Q: What surface of the target does this binder cover?

A: The target is an anti-sigma factor antagonist from Amycolatopsis, and the binder, a nanobody, covers a mostly helical patch with a few loop residues. All structures and binding changes here are computed predictions, not observations.

Q: The target sequence is: MNTPFPAVSVPAELTITTTDHEGARVLTPVGDLDAATAHVFAEALTDAVELGRPVVADLSRVEFLGCAGIRALFTAHDRAVSFTVVCDGARSLRRCLDVTGASAMVAVHPTLSRALAAAVAS

The starting nanobody is: QVQLVESGGGLVQAGGSLRLSCAASGISISDYVLAWYRQDPGKQRALVARIVGDIYPKYDDSVKGRFTISRDNAKNTVHLQMNSLKPEDTAVYYCNANRPPEGISYWGQGTQVTVSS

Folding the sequences together gives this model.
């Protein structure tokens, strides 16, 4: 038993872990970012960007990224002092970011370490 | 070689409409963030409208509800529909295609918009 309380998922198809790494706030959503769940992600991003520190959205464990999730990424980009995204180039999700134009606006890196380095350097 | 060519500017009465067009060559606009900027004499260019993909337009507060940015990837063009024009909309308007992560930015030569009262 590694925790004193149950590690339960929330009722939605989305769980978000928030951690700090090297002066940046890292959000790690797990599940789907769609019309039903994107508001949870958008609220977490809003809280993170208001800290005035670099923000990284690690999409490595996102299974689906819909238009509402992409809009949350754009809003975070517009408001954050620095915003980068993790998405491995081999994933079909990366093609979605490319086709929608998200990767033209938001820096997308294949690994968390690269995304962190870019976020804190800017 | 990359080229952005604006058209559709001119003189119009207050309350009128204009449609600006920007034809791109040497790039596929689908790979870029597309925007319209304006420049007043002696000032830096200011964002008027921006679009990423077809789904996230952003506007300066002064033009919300009056201006609409759109893109036509098949024709490799971006447009700015300008309705309910006011004299304060008078400026040179520039088309811009950029990729902020790579620091790549292309500009057109600009088109004059003049709104008479």
């Amino acid at each position: 038993m590694n925790t004193p309380f149950p590690a339960v998922s929330v009722p939605a198809e989305l769980t978000i872990t928030t951690t700090d790494h090297e002066g940046a706030r890292v959000l790690t959503p797990v599940g789907d970012l769609d019309a039903a769940t994107a508001h949870v992600f958008a609220e977490a991003l809003t809280d993170a960007v208001e800290l005035g520190r670099p923000v990284v959205a690690d999409l490595s464990r996102v299974e689906f990224l819909g238009c509402a999730g992409i809009r949350a990424l754009f809003t975070a980009h517009d408001r954050a002092v620095s915003f980068t995204v993790v998405c491995d180039g081999a994933r079909s999700l990366r093609r979605c970011l490319d086709v929608t134009g998200a990767s033209a606006m938001v820096a997308v890196h294949p690994t968390l370490s690269r995304a962190l380095a870019a976020a804190v350097a800017s | 070689q990359v080229q952005l060519v604006e058209s559709g500017g001119g003189l119009v009465q207050a309350g009128g409409s204009l449609r600006l067009s920007c034809a791109a060559s040497g790039i596929s606009i689908s790979d870029y963030v597309l925007a319209w900027y304006r420049q007043d004499p002696g000032k830096q260019r200011a964002l008027v409208a921006r679009i990423v993909g077809d789904i996230y337009p952003k506007y300066d507060d002064s033009v919300k509800g009056r201006f609409t940015i759109s893109r036509d990837n098949a024709k490799n063009t971006v447009h700015l529909q300008m309705n309910s024009l006011k004299p304060e909309d008078t400026a040179v308007y520039y088309c811009n295609a950029n990729r902020p992560p790579e620091g790549i930015s292309y500009w057109g030569q600009g088109t004059q918009v003049t709104v008479s009262s």

Numbering sequentially along each chain, what touches what?

A: In the binder's CDR2, Arg50 and Lys58 form salt bridges with target Asp78, while Val52, Ile55 and Tyr56 cover a patch including target Cys67, Ile70 and Phe74. Val33 in CDR1 and Arg99, Pro100 and Pro101 in CDR3 gather around target Ala104 and Met105.

Q: Is Tyr56→Phe + Asn98→Ala in the binder good or bad for binding?

A: Good, by prediction, and it becomes the current lead. Tyr56 lies against target Phe74 and hydrogen-bonds to Asp78. Phe56 gives up that bond but contacts Cys67, Ile70, Arg71 and Phe74, a largely nonpolar site that plausibly suits a plain ring. Binder Ile55 loses its backbone hydrogen bond to target Arg71, and position 98 in CDR3 only grazes target Ala104 either way. This round cannot divide the credit between the mutations.

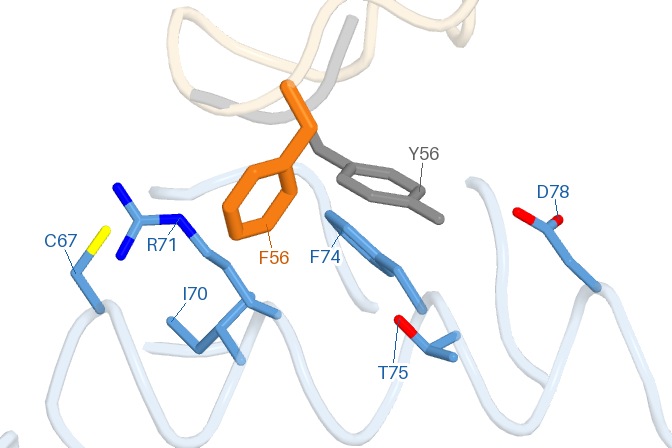
Tyr56→Phe near target Cys67, Ile70, Phe74 and Asp78, with the old side chain gray, the new orange and target residues blue. These views use one predicted model apiece and draw its polar contacts as dashes; some don't hold up in repeat predictions, and the text doesn't count them.

Q: Does the Ala98→Ser + Pro101→Glu variant bind more tightly than the current lead?

A: No, predicted binding is far weaker, with no reliable bound structure. Binder Ala98 hardly meets the target, but Pro101 rests on target Ala104, Met105, Val106 and Ala107. A charge probably suits that nonpolar stretch poorly, though the serine may also contribute.

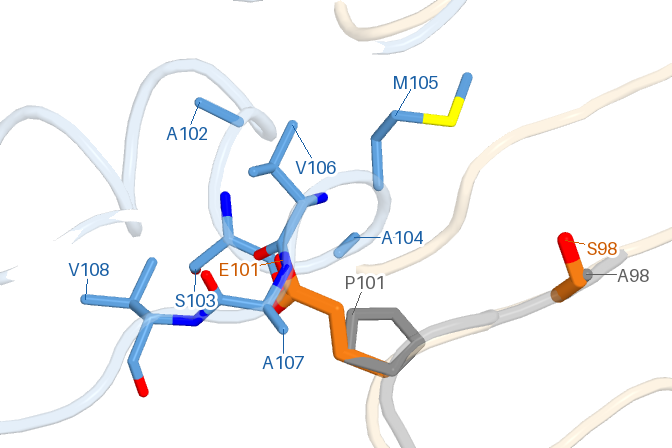
Ala98→Ser + Pro101→Glu laid onto the earlier pose, beside target Ala102 through Val108.

Q: Does Ile55→Phe weaken or strengthen the binder's grip?

A: It greatly strengthens the modelled grip and is carried forward. In the lead, this CDR2 isoleucine only brushes target Cys67, and phenylalanine only brushes target Arg71. The contacts do not explain so large a gain.

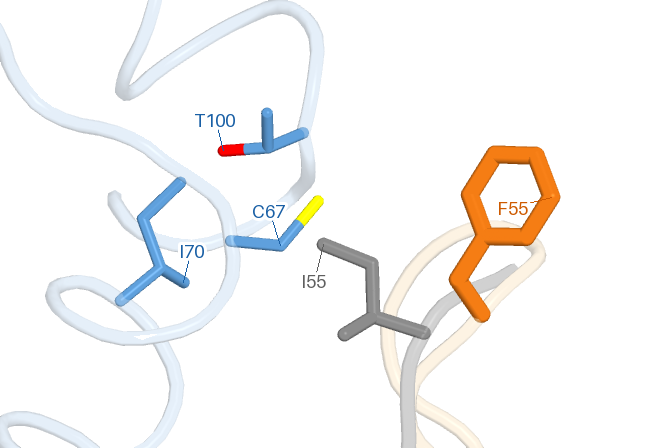
Ile55→Phe with target Cys67, Ile70 and Thr100.

Q: Following Arg50→Asn + Phe56→Met, how does the binder compare with the current lead?

A: It is predicted to bind far worse, and its placement is uncertain. Neutral asparagine cannot reproduce Arg50's salt bridge to target Asp78 and may be too short to reach Met105. Methionine replaces the ring beside target Phe74 with a flexible chain. Either CDR2 change could be responsible.

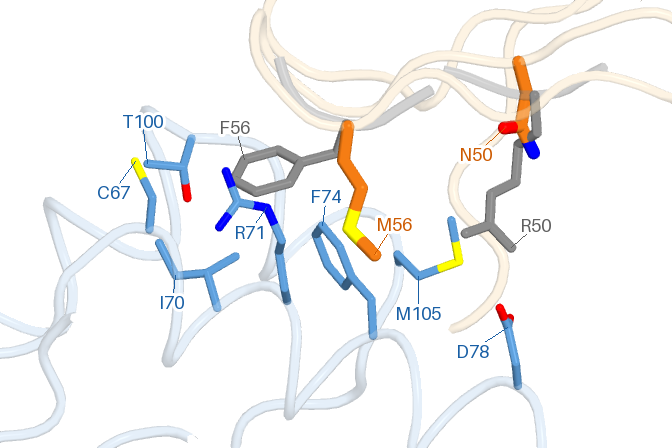
Arg50→Asn + Phe56→Met with target Ile70, Phe74, Asp78 and Met105.

Q: Good or bad for binding: Val33→Ile + Arg99→Lys?

A: Very bad, according to the prediction, which yields no trustworthy complex. In the lead, Val33 sits against target Ala104 and Met105, and Arg99 against Ala104. Both mutations are conservative, so the fit here may depend on exact shape, though their effects cannot be separated.

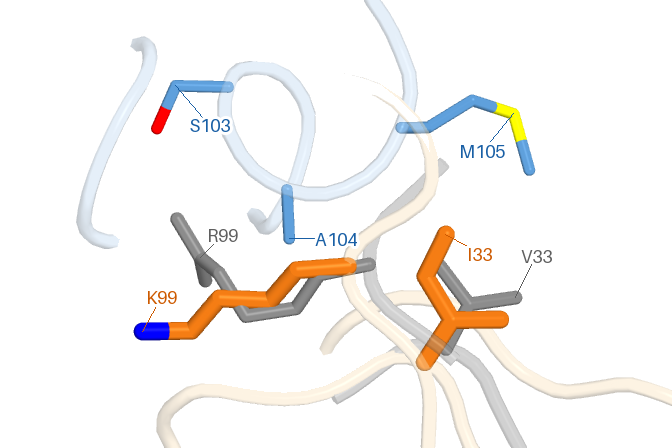
Val33→Ile + Arg99→Lys with target Ser103, Ala104 and Met105.

Q: Does Asp31→Ile + Phe56→Ile give tighter binding?

A: No, computed binding is much weaker. Ile56 merely skims target Arg71, losing the ring's packing against Cys67, Ile70 and Phe74. In CDR1, position 31 keeps a faint contact with target Ala104 and adds another with target Asp98. The lost packing seems the likelier cause, suggesting that hydrophobicity alone is not enough at 56.

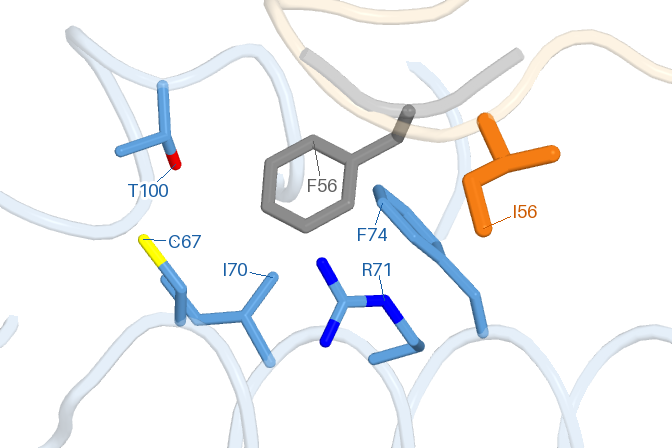
Phe56→Ile with target Cys67, Ile70, Arg71 and Phe74.

Q: Does Arg50→Glu + Pro101→Ser loosen or tighten the hold?

A: It loosens the predicted hold sharply, leaving no dependable pose. Glutamate would put a negative charge near target Asp78, where arginine forms a salt bridge. Serine removes the proline ring from target Ala104 through Ala107. Both could hurt.

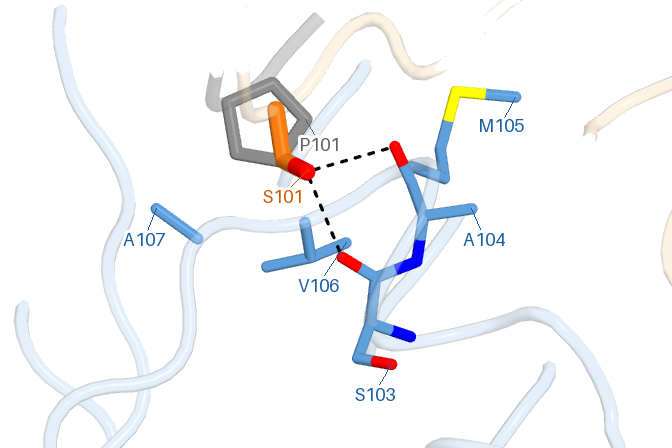
Pro101→Ser with target Ser103 through Ala107.

Q: After Phe56→Tyr alone, how does binding compare?

A: It is expected to be far worse, and the new contacts cannot be assigned with confidence. This reversal adds only a hydroxyl to the ring that meets target Cys67, Ile70, Arg71 and Phe74. It isolates a preference for phenylalanine in the current lead, perhaps because the polar group is hard to accommodate.

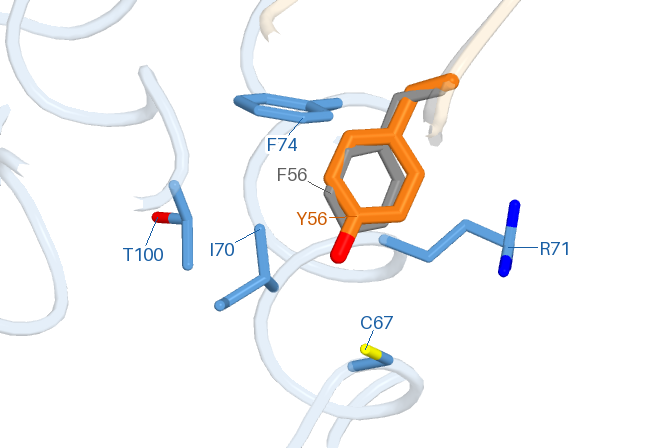
Phe56→Tyr laid onto the earlier pose, beside target Cys67, Ile70, Arg71 and Phe74.

Q: Is Phe56→Tyr + Pro101→Gly good or bad?

A: Bad, by a large predicted margin. Here Tyr56 contacts the same four target residues as phenylalanine, so the ring can fit, and its contacts reveal no penalty. Gly101 trades proline's packing on target Ala104 through Ala107 for backbone hydrogen bonding with Ala104 and Met105. Lost packing and a floppier CDR3 may add to the tyrosine's cost.

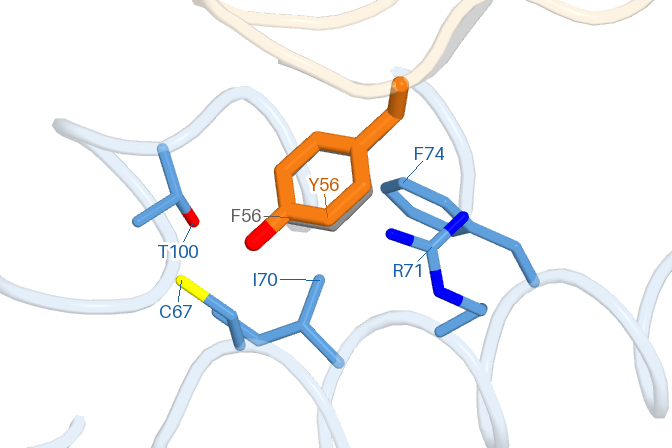
Phe56→Tyr with target Cys67, Ile70, Arg71 and Phe74.

Q: Does the Val33→Lys variant bind more tightly than the lead?

A: No, modelled binding is far weaker, and no clear arrangement emerges. The small CDR1 valine nestles against target Ala104 and Met105. A long, charged lysine probably matches neither the space nor its nonpolar character.

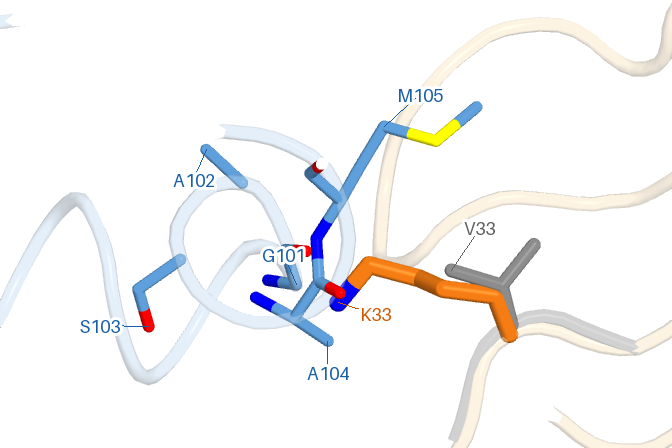
Val33→Lys laid onto the earlier pose, beside target Gly101 through Met105.

Q: Does Pro100→Glu weaken or strengthen the grip?

A: Neither: the predicted grip is essentially unchanged, so the lead stays. Glu100 keeps proline's contact with target Met105 and adds a hydrogen bond to His77 and a backbone-to-backbone one with Ala104. The cost of partly burying a charge may offset these bonds.

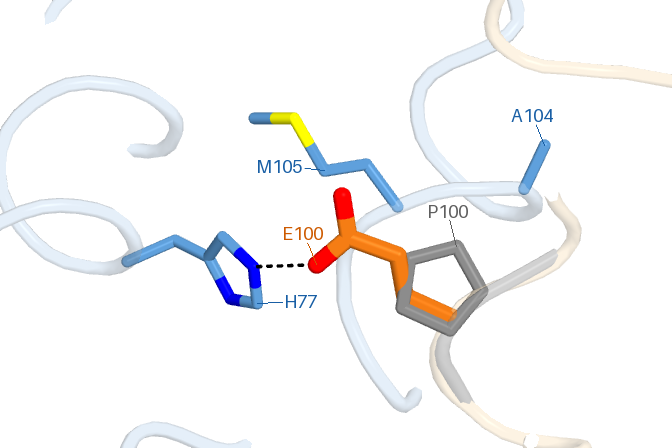
Pro100→Glu with target His77, Ala104 and Met105.

Q: Following Pro101→Thr, how does the binder compare?

A: It binds worse in the prediction. Threonine still covers target Ala104 through Ala107 and gains hydrogen bonds to Ala104's backbone, but binder Val33 loses its packing on Ala104. Proline's rigidity may hold this region in a better shape.

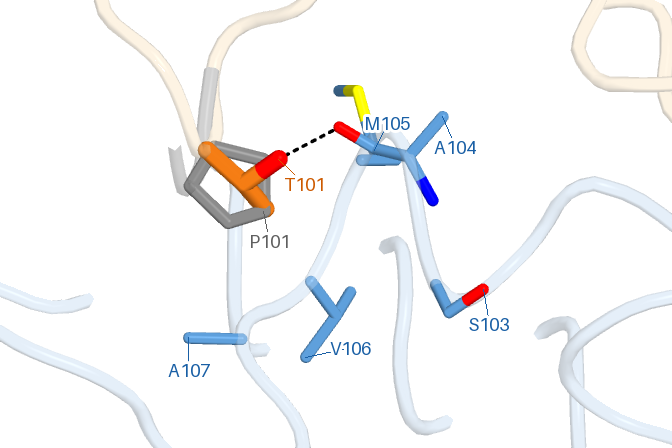
Pro101→Thr with target Ser103 through Ala107.

Q: Good or bad: Ala98→Ser + Arg99→Lys?

A: Very bad for computed binding. Ser98 loses alanine's light touch on target Ala104, and Lys99 scarcely reaches that residue, which arginine lies against. This part of CDR3 appears to loosen, but neither mutation can be blamed alone.

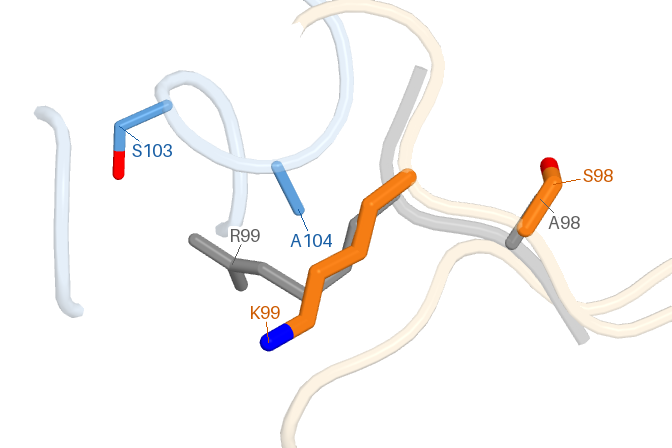
Ala98→Ser + Arg99→Lys with target Ser103 and Ala104.

Q: Is binding tighter with Phe56→Ile + Pro100→Val?

A: No, it is predicted to be far weaker, without a credible docking position. The binder loses its ring beside target Phe74 and its proline against Met105. Ile56 also appears in an earlier poor variant, which makes it a suspect, while valine's own effect is unknown.

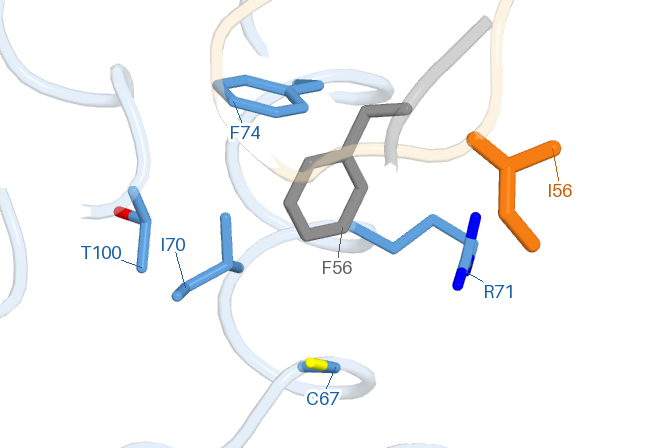
Phe56→Ile laid onto the earlier pose, beside target Cys67, Ile70, Arg71 and Phe74.

Q: Does Asp31→Asn + Pro100→Phe weaken or strengthen the grip?

A: It strengthens the predicted grip, and both mutations join the current lead. Phe100 keeps the contact with target Met105, adds packing against His77 and forms a backbone-to-backbone hydrogen bond with Ala104. Position 31 only grazes Ala104, before and after. Since Glu100 makes the same backbone bond without a gain, the aromatic packing is a plausible cause, but removing Asp31's charge could matter too.

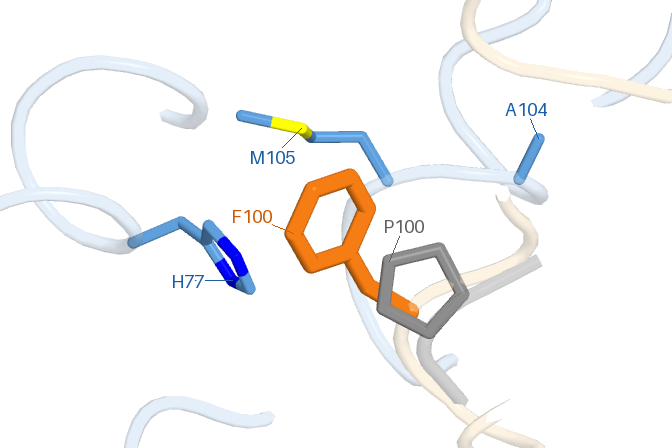
Pro100→Phe with target His77, Ala104 and Met105.

Q: Following Arg50→Asn + Pro101→Thr, how does the binder compare with that lead?

A: Its computed binding is far worse, and its position on the target is unresolved. Asparagine removes the charge that pairs Arg50 with target Asp78. Threonine, already unfavorable alone in the previous lead, replaces the proline on target Ala104 through Ala107. Both probably contribute.

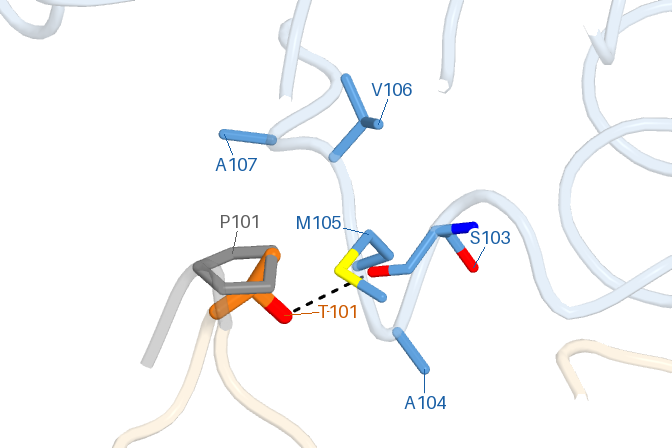
Pro101→Thr with target Ser103 through Ala107.

Q: Which design is best overall?

A: The one carrying Asp31→Asn + Ile55→Phe + Tyr56→Phe + Asn98→Ala + Pro100→Phe. It has a confidently modelled interface and is predicted to bind far better than the start.

Its sequence is: QVQLVESGGGLVQAGGSLRLSCAASGISISNYVLAWYRQDPGKQRALVARIVGDFFPKYDDSVKGRFTISRDNAKNTVHLQMNSLKPEDTAVYYCNAARFPEGISYWGQGTQVTVSS

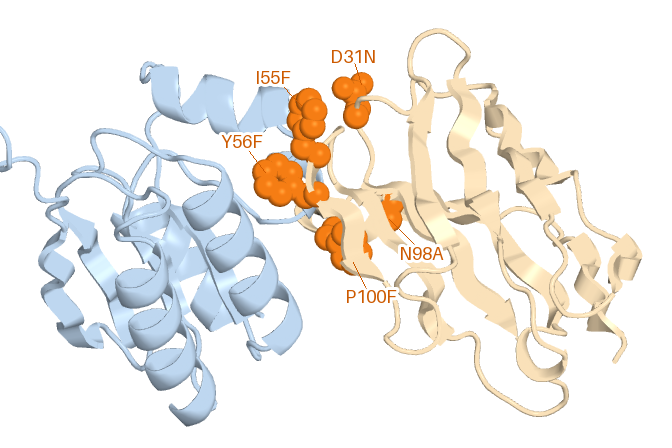
The whole final complex, with the target pale blue, the binder pale orange and side chains that differ from the start as orange spheres.

Q: What does this target want from a binder?

A: In CDR2, the predictions favor phenylalanine at 56, against target Cys67, Ile70, Arg71 and Phe74, and another at 55, for unclear reasons. The favored design also pairs Arg50 and Lys58 with target Asp78 and sets Val52 against target Phe74, Gly101 and Met105, though binder positions 52 and 58 are never varied.

Around target Ala104 and Met105, the predictions favor a small nonpolar Val33, a rigid Pro101, and Arg99, which in the final design also hydrogen-bonds to the backbone of target Ser103. Binder position 100 is more tolerant, with an aromatic ring reaching target His77 in the best design.

They disfavor tyrosine at 56, lysine at 33 and threonine at 101. Replacing Arg50 or Arg99, or removing the ring at 56, also looks risky, although that evidence comes only from paired mutations. Extra hydrogen bonds alone bring no predicted gain, so nonpolar packing is worth preserving.